Design review of a minibinder against a tea plant agglutinin domain

A tyrosine on one strand of the target meets the starting binder in two ways, with its ring against aromatic side chains and its backbone hydrogen-bonded to a binder strand. The target is an agglutinin domain-containing protein from Camellia sinensis, possibly a single domain of it. All structures and binding effects here are computed, and none has been measured.

Target sequence: MSSGVGETVLFKSVFTDKYVRPINKRTPPNDPKNERLLADGKGGTHMCLVKPHTGIDMFHIKSQETNKYWQVKSARDGWITADADANSDDGTLFDIEYFVAPVTTATAGTTTTVRLRHHYLQRYVCLCKDGDDLCLRALSDSIDKDSKDVFVCEKFQ

Starting binder, 88 residues: QRTELDAIVEQIVFLIAAIILSNPDIDPNGVLIVVTFDKDGDIYIYPLKLSADDDFVRIHVFKQIIDKDGEVTPLEDVRTYKFRKEKR

The predicted pose of the binder on its target:
Amino acid sequence: MSSGVGETVLFKSVFTDKYVRPINKRTPPNDPKNERLLADGKGGTHMCLVKPHTGIDMFHIKSQETNKYWQVKSARDGWITADADANSDDGTLFDIEYFVAPVTTATAGTTTTVRLRHHYLQRYVCLCKDGDDLCLRALSDSIDKDSKDVFVCEKFQ
Amino acid sequence: QRTELDAIVEQIVFLIAAIILSNPDIDPNGVLIVVTFDKDGDIYIYPLKLSADDDFVRIHVFKQIIDKDGEVTPLEDVRTYKFRKEKR
């Protein structure tokens, strides 16, 4: 019954041409930005797409570094953090919408282009500026006109 | 659990989606079956169930294996690919 480990991928923002990674630990340890996902990296963090026990077109997304799931803890602000210990249906599920004509990068392996949507909130994962950081946020139910909600999904061997 | 054969099935899924999305006269509903063979004599059967609503084309991938000894696995639900239609 285990879904097992699915694809391991890197996400790269079409908008910044930079990889998604968690924020490095900040001081103080209680900083609300800790564990948020940024699209500013020259390299990225490998993410595991985990098939849920229910639903067939949805995924949990897990950081390979920390073994923690992506979640939205607060519907009010929609910031996405990679800090959930458990995969729940209401906080950690994402829909994937594929583009037919993917943006091709010169990398090894297969790439796809996607939009991600927080399933429970029905909001797209989009880049949103908070101070100097471009963080992932589930804020809008509408497609972003500047493609801040578009990512290249690079499979890793 | 992914193999090289699963990767080619994904490529076929994207090709089918491209054909459906660019050809409005094609019925987006139906079943296509992809059959592949591995080096050990196993037969991989991938039924692809096509459907569409106003917003999306969906391609639901199933898998079944007939091994070299003729043993047949249960039909397995692999994943669904969802492709957003362009709105005008």

That tyrosine is target Tyr98. Binder Lys82, in strand 4, pairs with its backbone, while binder Phe14, Tyr81 and Phe83 gather around it. Each round mutates the reference, meaning the best design so far.

Round 1. Checked in silico, Arg2Trp with Asp55Glu looks like an upgrade. In a binder loop, Arg2 sits near the like charge of target Lys155, whereas tryptophan rests against target Glu7. Loop position 55 has no lasting target contact either way. Relief of repulsion is a plausible cause, though neither mutation is tested alone. Both enter the reference.

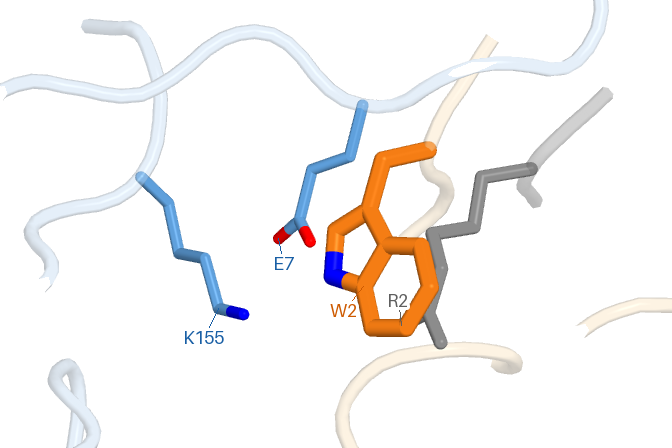
Arg2Trp beside target Glu7 and Lys155, with the old side chain gray, the new one orange and target residues blue. Each close-up shows one of several predicted models, with close polar atoms joined by dashes; the text follows the consensus of the predictions, so the two can differ.

Round 2. The Phe83Asp variant seems, in prediction, to bind far less strongly than the reference. Phenylalanine in strand 4 covers target Tyr98 and Val100, while aspartate meets Phe99 and Val100 in a shifted pose. Binder Phe14 slides off target Tyr98 and Thr112, and binder Phe56 leaves target Glu97. This hydrophobic patch probably accommodates a charge poorly, and Phe83 stays.

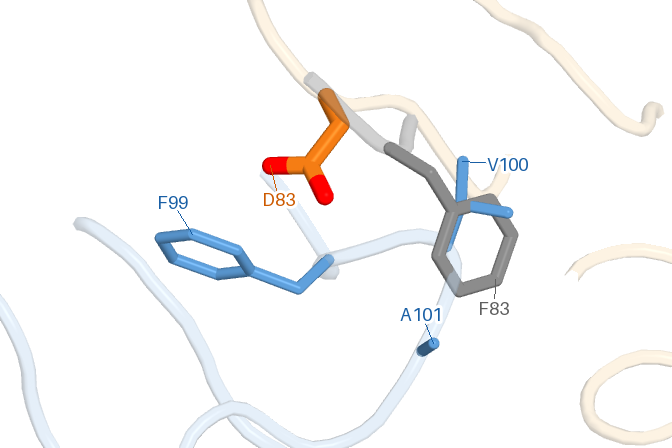
Phe83Asp with target Phe99, Val100 and Ala101, the old binder overlaid on the new pose.

Round 3. The Pro47Thr variant shows improved predicted binding. Neither residue at this strand 2 position holds a target contact, although binder Asp77 trades a backbone hydrogen bond to target Lys51 for packing against it. The contacts do not explain the gain; threonine may simply suit a strand better than proline. The mutation is carried forward.

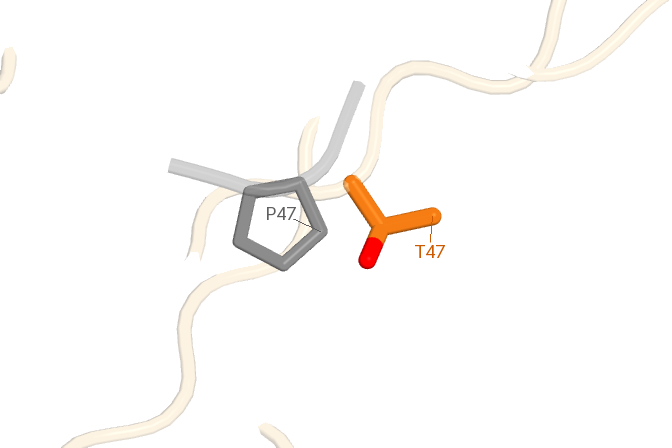
Pro47Thr, with no target residue near enough to draw.

Round 4. Glu10Lys with Arg58His looks like a downgrade in silico. Position 10, in helix 1, switches its salt bridge from target Lys155 to Glu7. In strand 3, histidine gives up the bridge Arg58 makes to target Asp57, and binder Lys82 loses its bridge to target Asp95. The lost charge pairs may be responsible, but the blame cannot be divided. Neither mutation is kept.

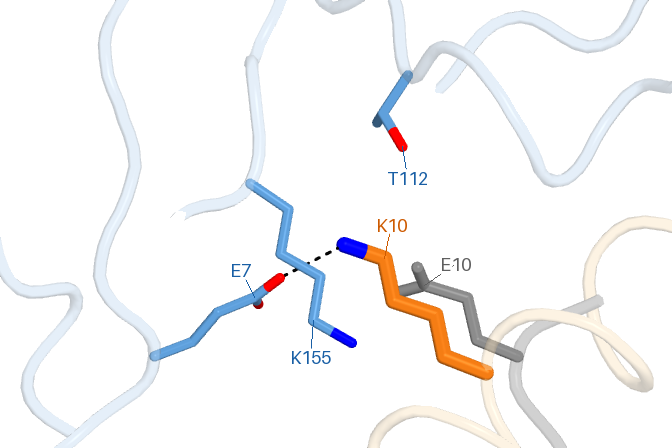
Glu10Lys with target Glu7, Thr112 and Lys155.

Round 5. As modelled, Phe56Ser appears to bind much more weakly than the reference. The strand 3 phenylalanine lies against target Glu97, while serine keeps no contact, and the bridge from binder Lys82 to target Asp95 also disappears. A small polar group probably cannot replace the ring's broad packing surface. Phe56 stays.

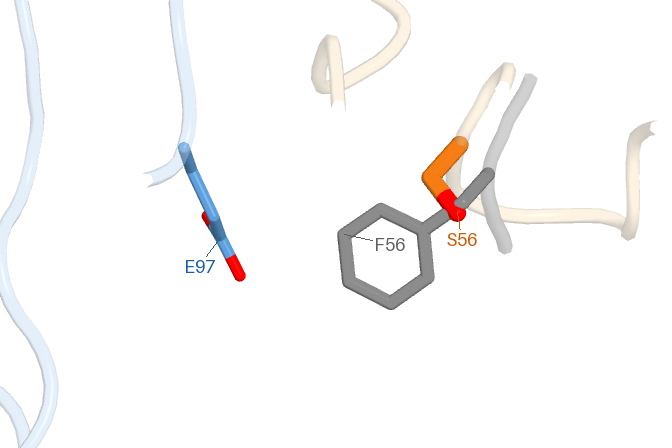
Phe56Ser beside target Glu97.

Round 6. The Ala17Arg variant shows sharply reduced predicted binding. Alanine in helix 1 only grazes target Val100. Arginine reaches target Phe99, and contacts rearrange as far away as binder Trp2, which moves from target Glu7 to Lys155. A long, charged side chain likely fits badly beside this nonpolar surface. The reference is unchanged.

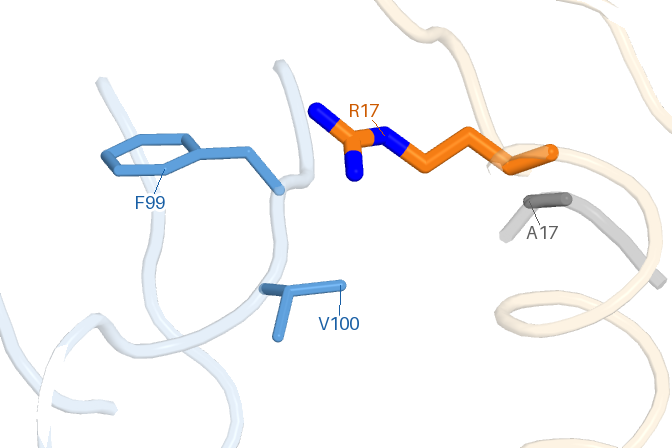
Ala17Arg with target Phe99 and Val100.

Round 7. Checked computationally, Glu10Lys with Asp77Ala looks like a large downgrade. Binder Lys10 again pairs with target Glu7 in place of Lys155. In strand 4, alanine replaces the packing and salt bridge to target Lys51 with a backbone hydrogen bond. Both target lysines lose an acidic partner, and either loss could matter. The pair is dropped.

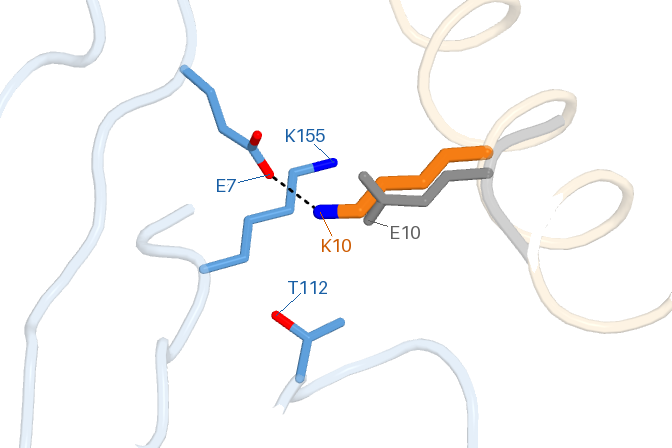
Glu10Lys near target Glu7, Thr112 and Lys155.

Round 8. The variant with Thr80Phe and Lys82Asn is expected to bind less strongly than the reference. In strand 4, Phe80 leans on target Ile56 and Asp57 but lacks threonine's hydrogen bond to the Ile56 backbone. Asn82 keeps the backbone pairing with target Tyr98 but loses the salt bridge to Asp95. Binder Arg58 also loses its bridge to target Asp57. These polar losses plausibly outweigh the added packing, and neither mutation is retained.

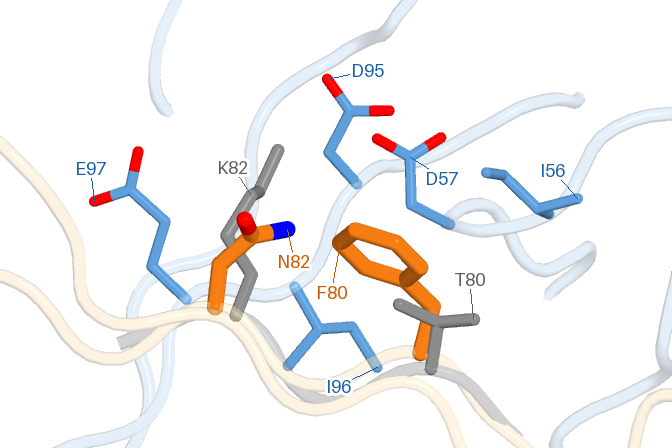
Thr80Phe and Lys82Asn with target Ile56, Asp57, Asp95, Ile96 and Glu97.

Round 9. The Arg84Lys variant shows reduced binding in the model. Arginine in strand 4 forms a salt bridge with target Glu97 and a hydrogen bond to Tyr124, despite the nearby target Arg117. Lysine only brushes those two partners and Tyr98. Since the charge is conserved, the reach and hydrogen-bonding geometry of arginine probably matter. Arg84 stays.

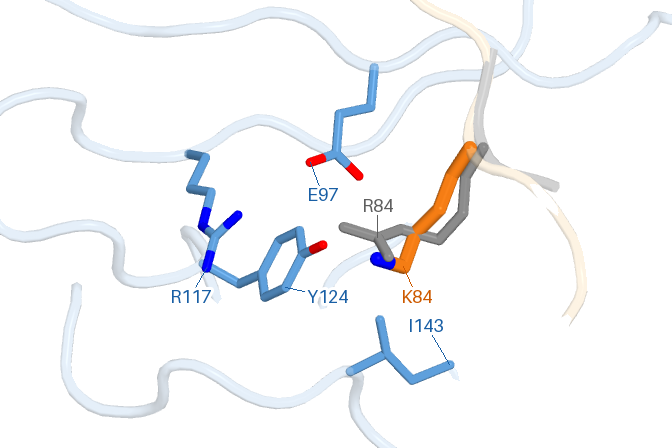
Arg84Lys with target Glu97, Arg117, Tyr124 and Ile143.

Round 10. In silico, Arg79Asp looks like a downgrade. This strand 4 arginine bridges to target Glu7, hydrogen-bonds to Tyr98 and rests on Phe59, though it lies near the positive Lys155. Aspartate reverses the electrostatics, pairing with Lys155 while facing the negative Glu7, and loses both aromatic contacts. Giving up the Phe59 packing while still carrying a charge conflict may explain the result. It is not kept.

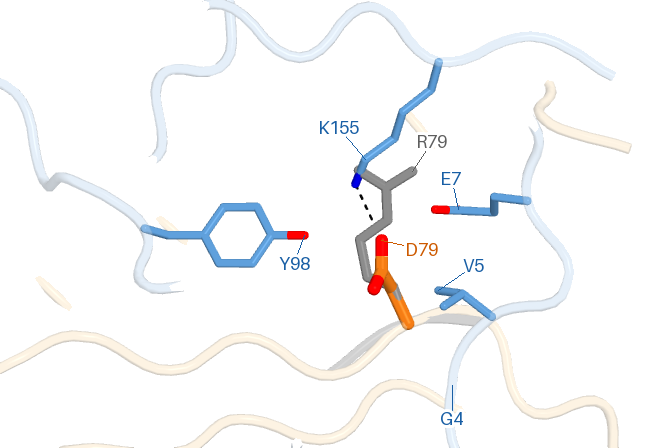
Arg79Asp with target Glu7, Tyr98 and Lys155, the old binder overlaid on the new pose.

Round 11. Phe83Tyr with Arg84Leu seems, by computation, to bind far less strongly than the reference. Tyrosine preserves the contacts with target Tyr98, Phe99 and Val100, but leucine forfeits the Glu97 salt bridge and Tyr124 hydrogen bond. Binder Phe14 also leaves target Tyr98. Round 9 makes the missing arginine a suspect, without clearing the new hydroxyl. Both mutations are discarded.

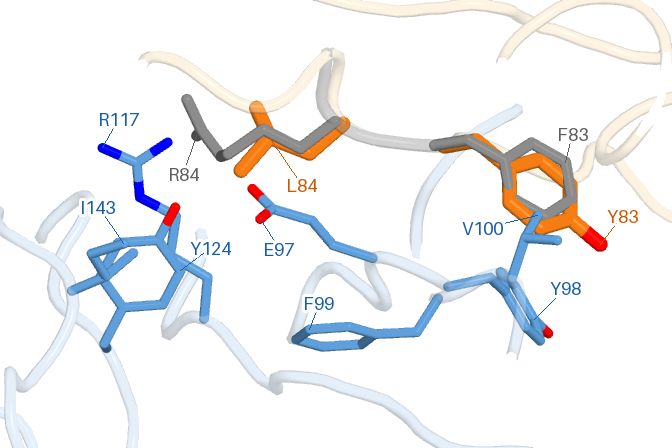
Phe83Tyr and Arg84Leu with target Glu97, Tyr98, Phe99, Val100, Arg117 and Tyr124.

Round 12. The Ala18Leu variant shows essentially unchanged predicted binding. Leucine turns a glancing contact between helix 1 and target Val100 into real packing. There appears to be room for it, but the extra contact brings no clear benefit, so Ala18 remains.

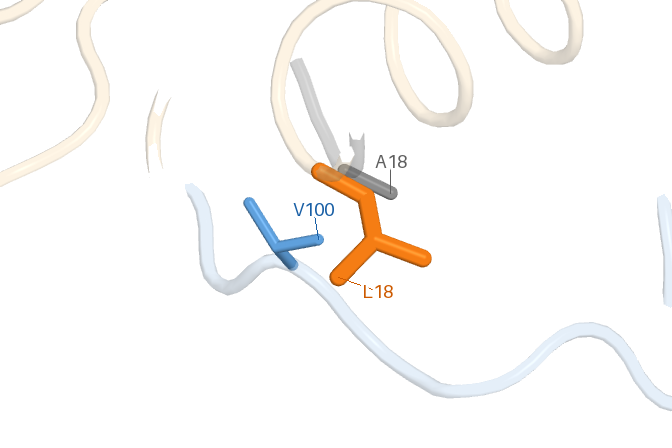
Ala18Leu beside target Val100.

Round 13. Checked in silico, Leu21Val looks like a wash. Farther along helix 1, the reference leucine only skims target Val100, while valine settles against it. Either nonpolar side chain seems adequate here, and the reference keeps Leu21.

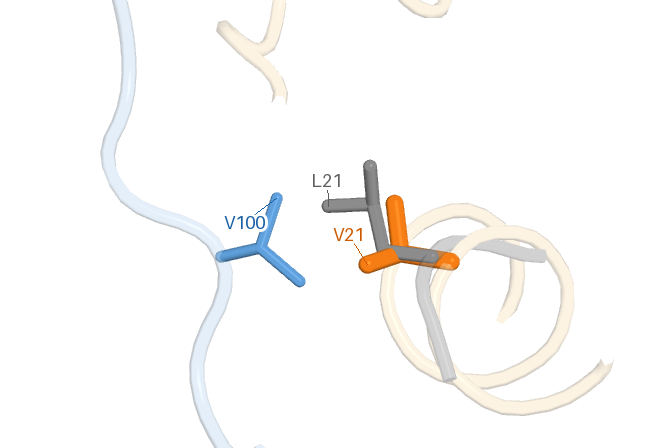
Leu21Val beside target Val100.

Round 14. The Asp77Ser variant is predicted to bind about as strongly as the reference. Serine exchanges the packing and salt bridge with target Lys51 for a backbone hydrogen bond. That bridge therefore looks dispensable, which turns suspicion toward Glu10Lys in round 7, although alanine and serine need not behave alike. Asp77 stays.

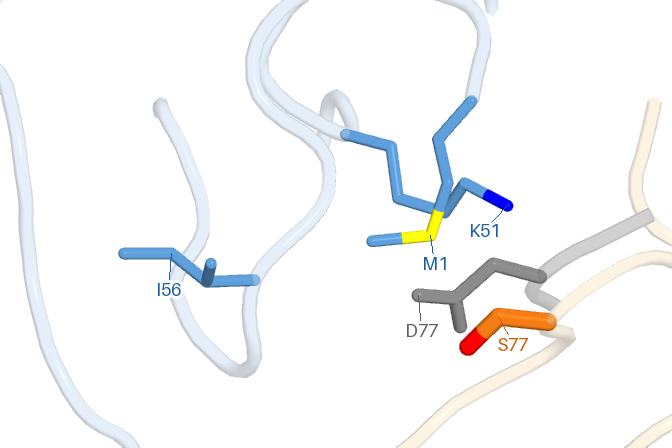
Asp77Ser with target Met1, Lys51 and Ile56.

Round 15. The Phe14Trp variant shows greatly reduced computed binding. Tryptophan in helix 1 retains the contacts with target Tyr98 and Thr112 and adds Val100, so the contacts alone do not explain the loss. The larger ring may strain a snug fit. Phe14 is retained.

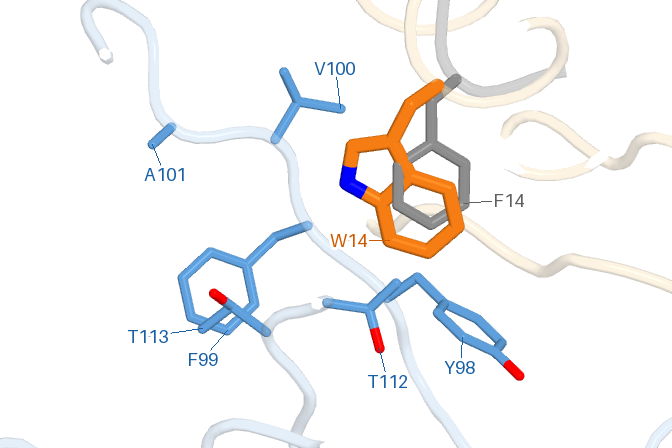
Phe14Trp with target Tyr98, Phe99, Val100 and Thr112.

Round 16. Checked computationally, Arg79Leu looks like an upgrade. Leucine keeps the packing against target Phe59 and removes the repulsion with Lys155, while giving up the Glu7 salt bridge and Tyr98 hydrogen bond. Binder Gln1 and Trp2 gain contact with target Gln157, and Trp2 also with target Lys155. Arginine and aspartate each face a like charge here, so a neutral, hydrophobic residue plausibly fits better than either. This becomes the reference.

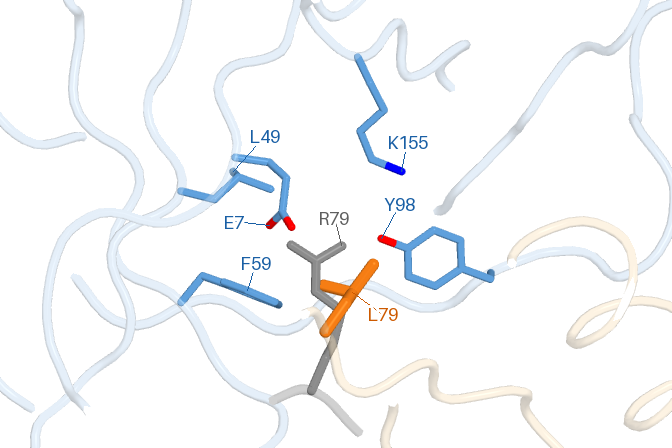
Arg79Leu with target Glu7, Leu49, Phe59, Tyr98 and Lys155.

The best design overall carries Arg2Trp, Pro47Thr, Asp55Glu and Arg79Leu. It is predicted to bind far better than the starting design, and its interface is modelled with confidence.

Final binder: QWTELDAIVEQIVFLIAAIILSNPDIDPNGVLIVVTFDKDGDIYIYTLKLSADDEFVRIHVFKQIIDKDGEVTPLEDVLTYKFRKEKR

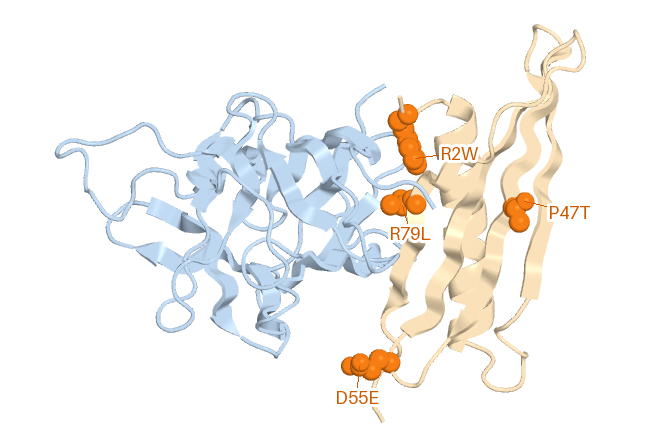
The final complex, with the target pale blue, the binder pale orange and the mutated side chains as orange spheres.

The predictions favor a binder whose strand 4 pairs with the backbone of target Tyr98, with phenylalanines at binder positions 14 and 83 covering the patch from Tyr98 to Val100. Binder Phe56 supplies packing against target Glu97, and binder Arg84 engages target Glu97 and Tyr124 in a way lysine does not. Beside the opposite charges of target Glu7 and Lys155, they favor uncharged packing residues: leucine at binder position 79 and, less certainly, tryptophan at 2. Away from the interface, threonine is preferred to proline at binder position 47.

On the weaker evidence of paired mutations, they also favor keeping binder Glu10 for target Lys155, binder Arg58 and Lys82 for target Asp57 and Asp95, and binder Thr80 for the backbone of target Ile56. Binder positions 18, 21 and 77 tolerate the single substitutions tried. The changes to avoid in the binder are an acid at 79 or 83, a long charged residue at 17, a small polar one at 56 and a larger ring at 14.